The target is a DUF1876 domain-containing protein from Streptomyces. The site spans several beta strands and their neighboring loops, where aromatic and aliphatic side chains lie among charged ones, many of them acidic.

Target sequence: MGMQMKTTDDPLLVEIHDESGLIGSLFYVSRDEDDPDDTDEGWTAELRGFAYGVSRSTDYHPTATEAFAAARSLYDELLAVRRTAERFHRDQPIRTISTPMGGQPR

The starting design, a 72-residue minibinder with three helices: MSKKILKILLKALRETPFSSAREFYEYVKKVYEEEMGEPLPIEIDFDNLSEEEKEYAFMGMMAYVREEARAQ

Co-folded model of the target and the binder:
Amino acid sequence: MGMQMKTTDDPLLVEIHDESGLIGSLFYVSRDEDDPDDTDEGWTAELRGFAYGVSRSTDYHPTATEAFAAARSLYDELLAVRRTAERFHRDQPIRTISTPMGGQPR
Amino acid sequence: MSKKILKILLKALRETPFSSAREFYEYVKKVYEEEMGEPLPIEIDFDNLSEEEKEYAFMGMMAYVREEARAQ
Repeated sequence: MGMQMKTTDDPLLVEIHDESGLIGSLFYVSRDEDDPDDTDEGWTAELRGFAYGVSRSTDYHPTATEAFAAARSLYDELLAVRRTAERFHRDQPIRTISTPMGGQPR
Repeated sequence: MSKKILKILLKALRETPFSSAREFYEYVKKVYEEEMGEPLPIEIDFDNLSEEEKEYAFMGMMAYVREEARAQ
């Protein structure tokens, strides 16, 4: 069904799930009281997964709902990059660089 | 100091396309040691992890840093 927020027993932490399970977190980050120049505060998200050219976290937002919307956009971008990479590898007649993911000749 | 580490890592995750969980872990170790003056107390043996387990290790590492930042 897509991304869903799931609350936890910590009011400052919300899990992000899809049909595969846990894919990230939303959490509140307070200002660092020990750094007078720090103005960053708010809800942010981090997503699991590493793909080329895609961010893994969002900027700070005033609400969990806004951070979740940013996380959804980020995850859609991640999936799009993965689908493009899969098509490129399938359509590439010659591989010139080995990678751990089976880019090596056998 | 722990909040600073968390914010550095979140900024890196926004701006730097890490290619693997190992690459990110090495960065976390570097930042943590520079800021705390002591080694990161998390050891991960990536050679024995599946791709799914690597993702859980990433999430666990971030959870650890978040909890330290909350205690600050």

All structures and binding outcomes here come from computation, not experiment. Each step makes edits to the working design, the best binder so far, and is compared with it.

The first step puts lysine in place of Arg14, arginine in place of Phe18 and lysine in place of Arg70. The predicted effect is strongly negative, and no reliable complex emerges. In the working design, Arg14 lies against target Ser57, Thr58 and Asp59, Phe18 meets target Phe50, and Arg70 pairs with target Asp10. The lysines preserve charge, but an aromatic contact gives way to a charged group; any of the three could be responsible.

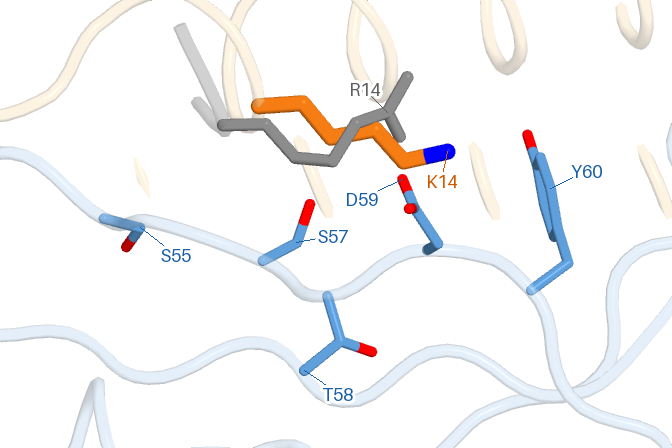
Lysine (orange) in place of Arg14 (gray), with target Ser55 and Ser57 through Tyr60 in blue. Each close-up shows one of several predicted models, with close polar atoms joined by dashes; the text goes by what most predictions agree on, which may be fewer bonds.

Lysine in place of Leu13, with glutamate in place of Asp47, is predicted to diminish binding. On helix 1, Leu13 touches target Arg56 and shares a backbone hydrogen bond with it. Lys13 instead reaches target Glu46 and Ser55, while position 47 stays off the interface. The binder shifts and loses hydrogen bonds from its Leu10 and Arg14 backbones, which may outweigh the new salt bridge.

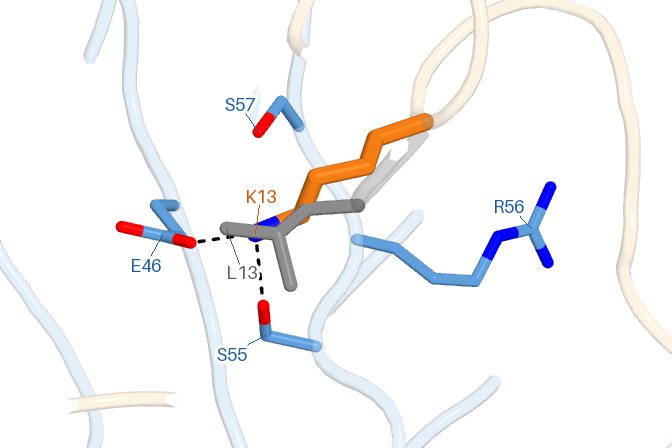
Lysine in place of Leu13, near target Glu46, Ser55 and Arg56.

With threonine in place of Arg14 and leucine in place of Pro17, the predicted effect is sharply negative, leaving no convincing placement. Threonine may be too short to cover the target loop around Thr58, and losing the proline, which rests on target Gly53, may loosen the binder's own loop.

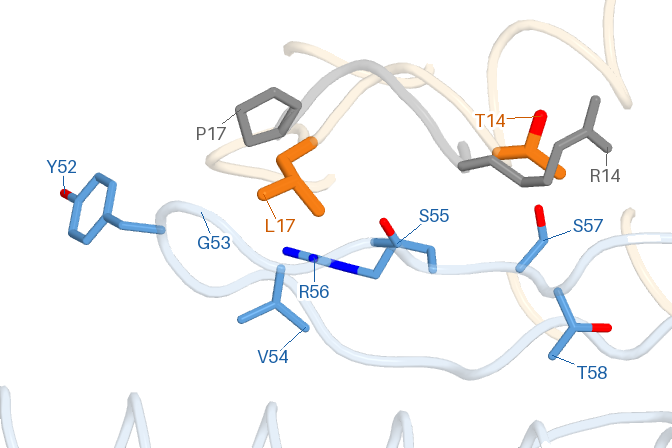
Threonine in place of Arg14 and leucine in place of Pro17, overlaid on the earlier pose beside target Tyr52 through Thr58.

Next come glycine in place of Ser19, valine in place of Ser20 and valine in place of Glu55, together predicted to diminish binding. Both loop positions only graze the target, before and after. On helix 3, Glu55 leans on target Arg48 and hydrogen-bonds to the target's Gly49 backbone. Valine's side chain cannot make that bond, and merely brushes target Ala51 in a shifted pose.

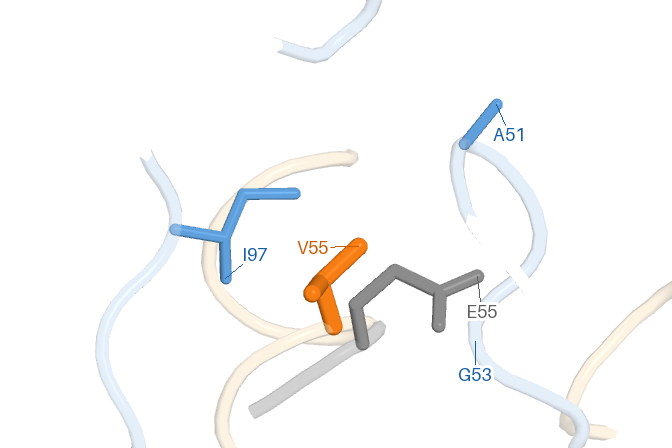
Valine in place of Glu55, near target Ala51, Gly53 and Ile97, with the old binder overlaid on the new pose.

Arginine in place of Lys3, leucine in place of Lys7 and tyrosine in place of Glu55 are predicted to diminish binding greatly. There is no dependable pose to inspect. One plausible cost is that leucine cannot reproduce Lys7's salt bridge to target Asp38 or its hydrogen bonds to the target backbone at Ser30 and Asp40.

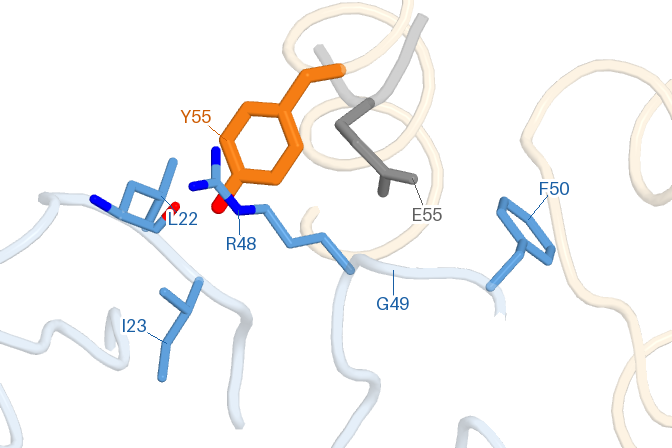
Tyrosine in place of Glu55, overlaid on the earlier pose near target Arg48, Gly49 and Phe50.

Arginine in place of Pro17 and glutamine in place of Ala21 leave predicted binding about the same. As the binder shifts, Arg17 forms a salt bridge with target Glu77 but sits beside the like-charged target Arg56. Gln21 only skims target Phe50, which alanine fitted against. Gains and losses seem to cancel, and neither edit is kept.

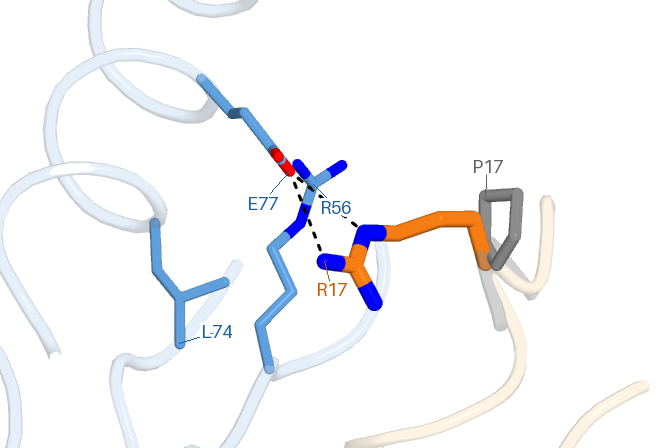
Arginine in place of Pro17, near target Arg56, Leu74 and Glu77, with the old binder overlaid on the new pose.

For threonine in place of Lys3, tryptophan in place of Phe18 and isoleucine in place of Arg66, the predicted effect is strongly negative, with no trustworthy complex. Threonine may fall short of Lys3's partners, target Ser30 through Asp32, and tryptophan may crowd target Phe50. Arg66 lies on target Phe27 and pairs with target Glu46, a salt bridge isoleucine cannot form.

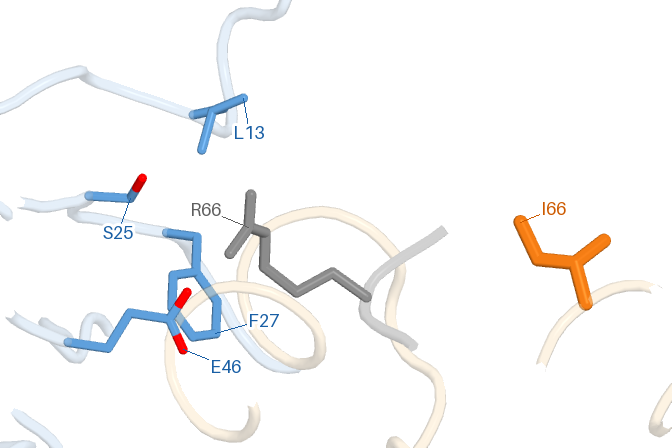
Isoleucine in place of Arg66, overlaid on the earlier pose near target Ser25, Phe27 and Glu46.

Isoleucine in place of Thr16 and glutamine in place of Glu68 have a neutral predicted effect. Neither position holds a steady contact before or after, although the pose moves. The starting sequence remains the working design.

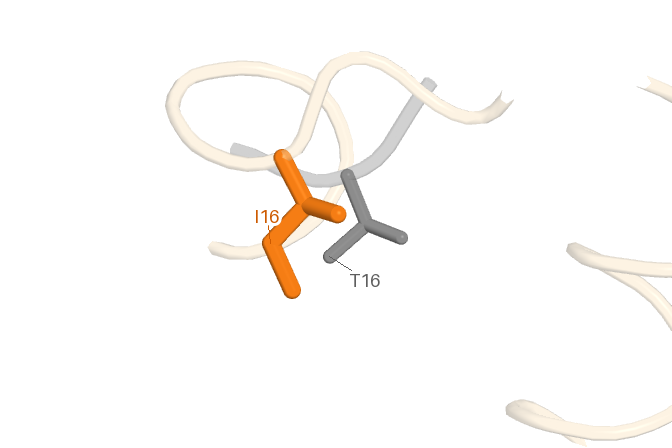
Isoleucine in place of Thr16, with no target residue near enough to draw.

Serine in place of Met1 and arginine in place of Leu13 are predicted to boost binding. Ser1 adds a hydrogen bond to target Asp32, where methionine had no stable partner. Arg13 keeps leucine's contacts with target Arg56, while its long side chain, rich in hydrogen-bond donors, reaches target Glu46 and the target backbone at Leu47 and Gly49. The pose adjusts: binder Glu55 gains a salt bridge and Tyr56 a hydrogen bond to target Arg48, while binder Arg66 gives up its bridge to Glu46. Both edits enter the working design.

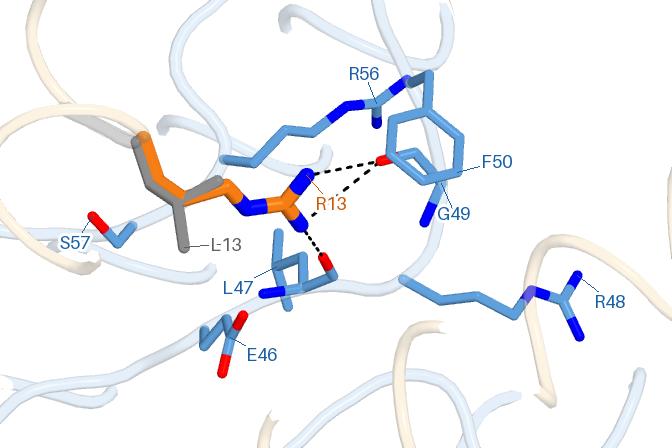
Arginine in place of Leu13, among target Glu46 through Phe50, Arg56 and Ser57.

Glutamate in place of Arg13, with isoleucine in place of Pro17, leaves predicted binding essentially unchanged. Glu13 sits near the like-charged target Glu46 but hydrogen-bonds to target Ser55 and Ser57; position 17 has no lasting contact in either design. Since the lysine variant also made the salt bridge and fared worse, positive charge alone seems a poor explanation at position 13. The working design keeps Arg13 and Pro17.

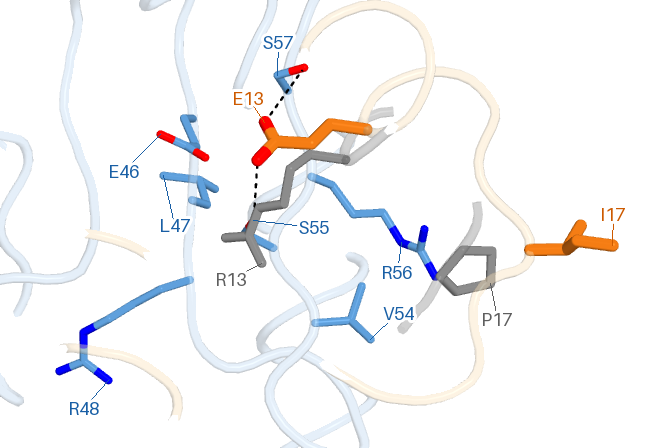
Glutamate in place of Arg13 and isoleucine in place of Pro17, near target Glu46 and Val54 through Ser57.

The next step tries tryptophan in place of Tyr56, lysine in place of Arg66 and glycine in place of Arg70. The predicted effect is heavily negative. Lacking tyrosine's hydroxyl, Trp56 loses the hydrogen bonds to target Arg48 and the target's Leu22 backbone. Gly70 drops the salt bridge with target Asp10 and may destabilize helix 3. Lys66 stays on target Phe27 and gains bonds to target Ser25 and Glu46, apparently too little to compensate.

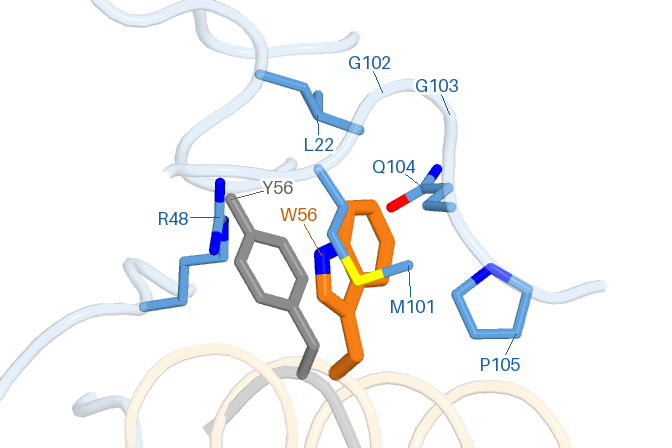
Tryptophan in place of Tyr56, near target Leu22, Arg48 and Met101, with the old binder overlaid on the new pose.

Threonine in place of Leu10 and glutamine in place of Glu55 are predicted to diminish binding severely, and the pose becomes uncertain. The smaller, more polar threonine probably covers target Phe27 less well, while neutral glutamine cannot keep the salt bridge with target Arg48.

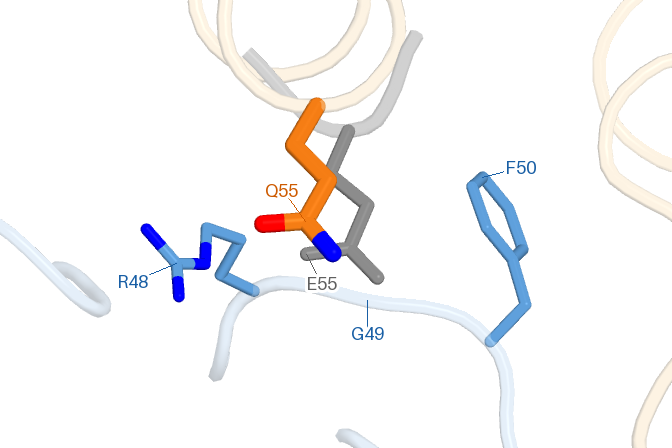
Glutamine in place of Glu55, overlaid on the earlier pose near target Arg48, Gly49 and Phe50.

With glycine in place of Leu10 and alanine in place of Arg14, the predicted effect is again strongly negative, and no clear binding mode remains. These edits strip away side chains that cover target Phe27 and Ser57 through Asp59, and glycine may also weaken helix 1.

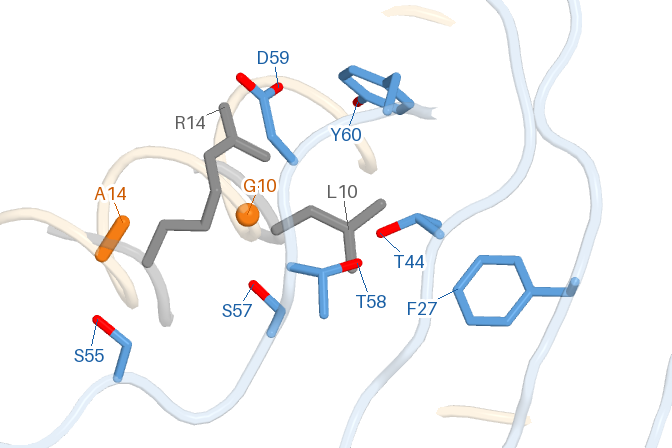
Glycine in place of Leu10 and alanine in place of Arg14, overlaid on the earlier pose near target Phe27 and Ser57 through Tyr60.

Asparagine in place of Lys4 and leucine in place of Met61 have a positive predicted effect. Lys4 only grazes target Asp32, and Asn4, Met61 and Leu61 have no steady target partners, so the contacts do not explain the gain. Both edits are carried forward.

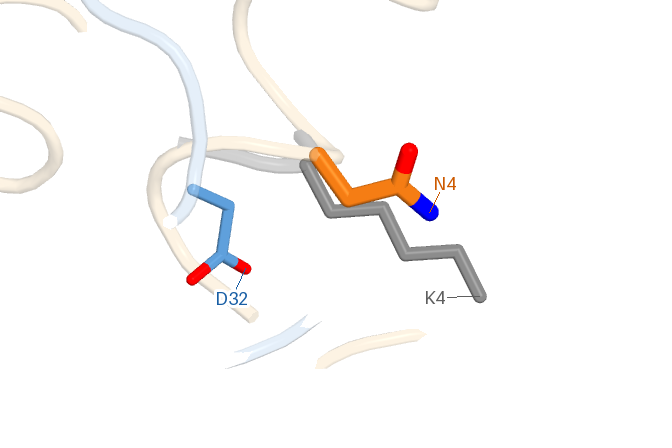
Asparagine in place of Lys4, with target Asp32.

Isoleucine in place of both Lys7 and Phe18 is predicted to diminish binding sharply, with no credible pose. Isoleucine lacks the charged tip that Lys7 offers target Asp38 and the ring that Phe18 sets against target Phe50. Either loss could matter.

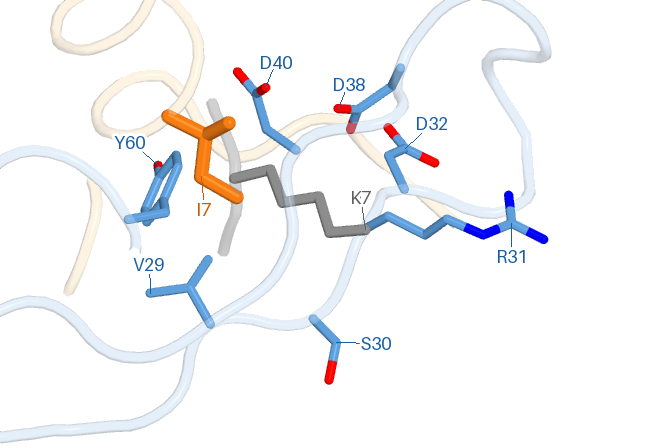
Isoleucine in place of Lys7, near target Val29, Ser30, Asp38 and Asp40.

Arginine in place of Lys30, proline in place of Asp45 and methionine in place of Phe58 are predicted to boost binding. Positions 30 and 45 stay off the interface, while Met58 rests on target Phe50 as phenylalanine did. Elsewhere, binder Pro17 meets target Val54 and binder Glu52 pairs with target Arg48, though binder Gln72 loses its hydrogen bond to target Asp32. Flexible methionine may fit better, or proline may stiffen its loop, but the contributions cannot be separated. All three edits are kept.

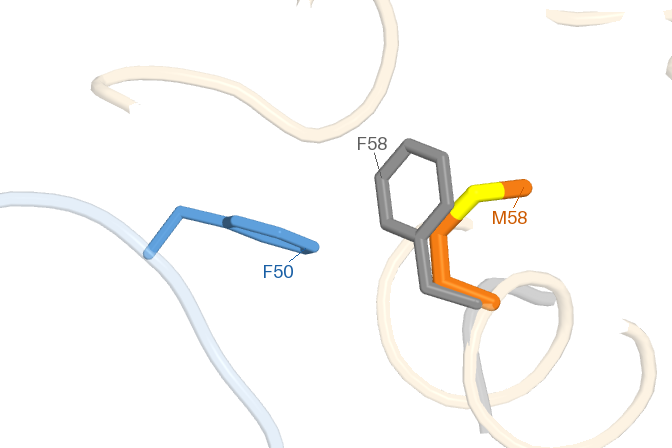
Methionine in place of Phe58, beside target Phe50.

This variant is the best of the series, with predicted binding far better than the start. It carries Ser1, Asn4, Arg13, Arg30, Pro45, Met58 and Leu61.

Final sequence: SSKNILKILLKARRETPFSSAREFYEYVKRVYEEEMGEPLPIEIPFDNLSEEEKEYAMMGLMAYVREEARAQ

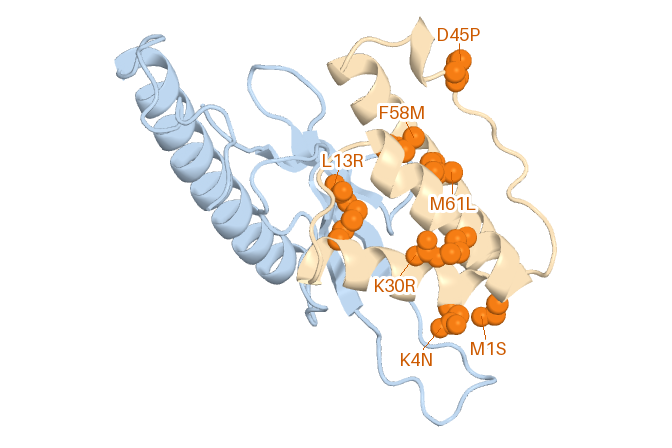
The final complex, with the target pale blue, the binder pale orange and side chains that differ from the start as orange spheres.

The predictions favor a binder that covers two hydrophobic patches. Aliphatic Leu6 and Leu10 sit over the target's Phe27 and Val29 patch, while nonpolar Phe18, Ala21, Phe24 and Met58 surround target Phe50.

Around these patches, they favor long polar side chains: Lys7 for target Asp38 and the nearby backbone, Arg14 along target Ser57 through Asp59, and Arg70 for target Asp10. Target Arg48 is met by the binder's acidic Glu52 and Glu55 and hydrogen-bonding Tyr56. At binder position 13, arginine bonds to both target Glu46 and the target backbone, although a glutamate variant does about as well.

The things to avoid are shrinking binder Leu10 or Arg14, making Lys7 hydrophobic, and replacing Phe18, Glu55, Tyr56 or Arg70. Every variant with such an edit has poorer predicted binding, but the edits always came in groups, so the warning for any single position remains an inference.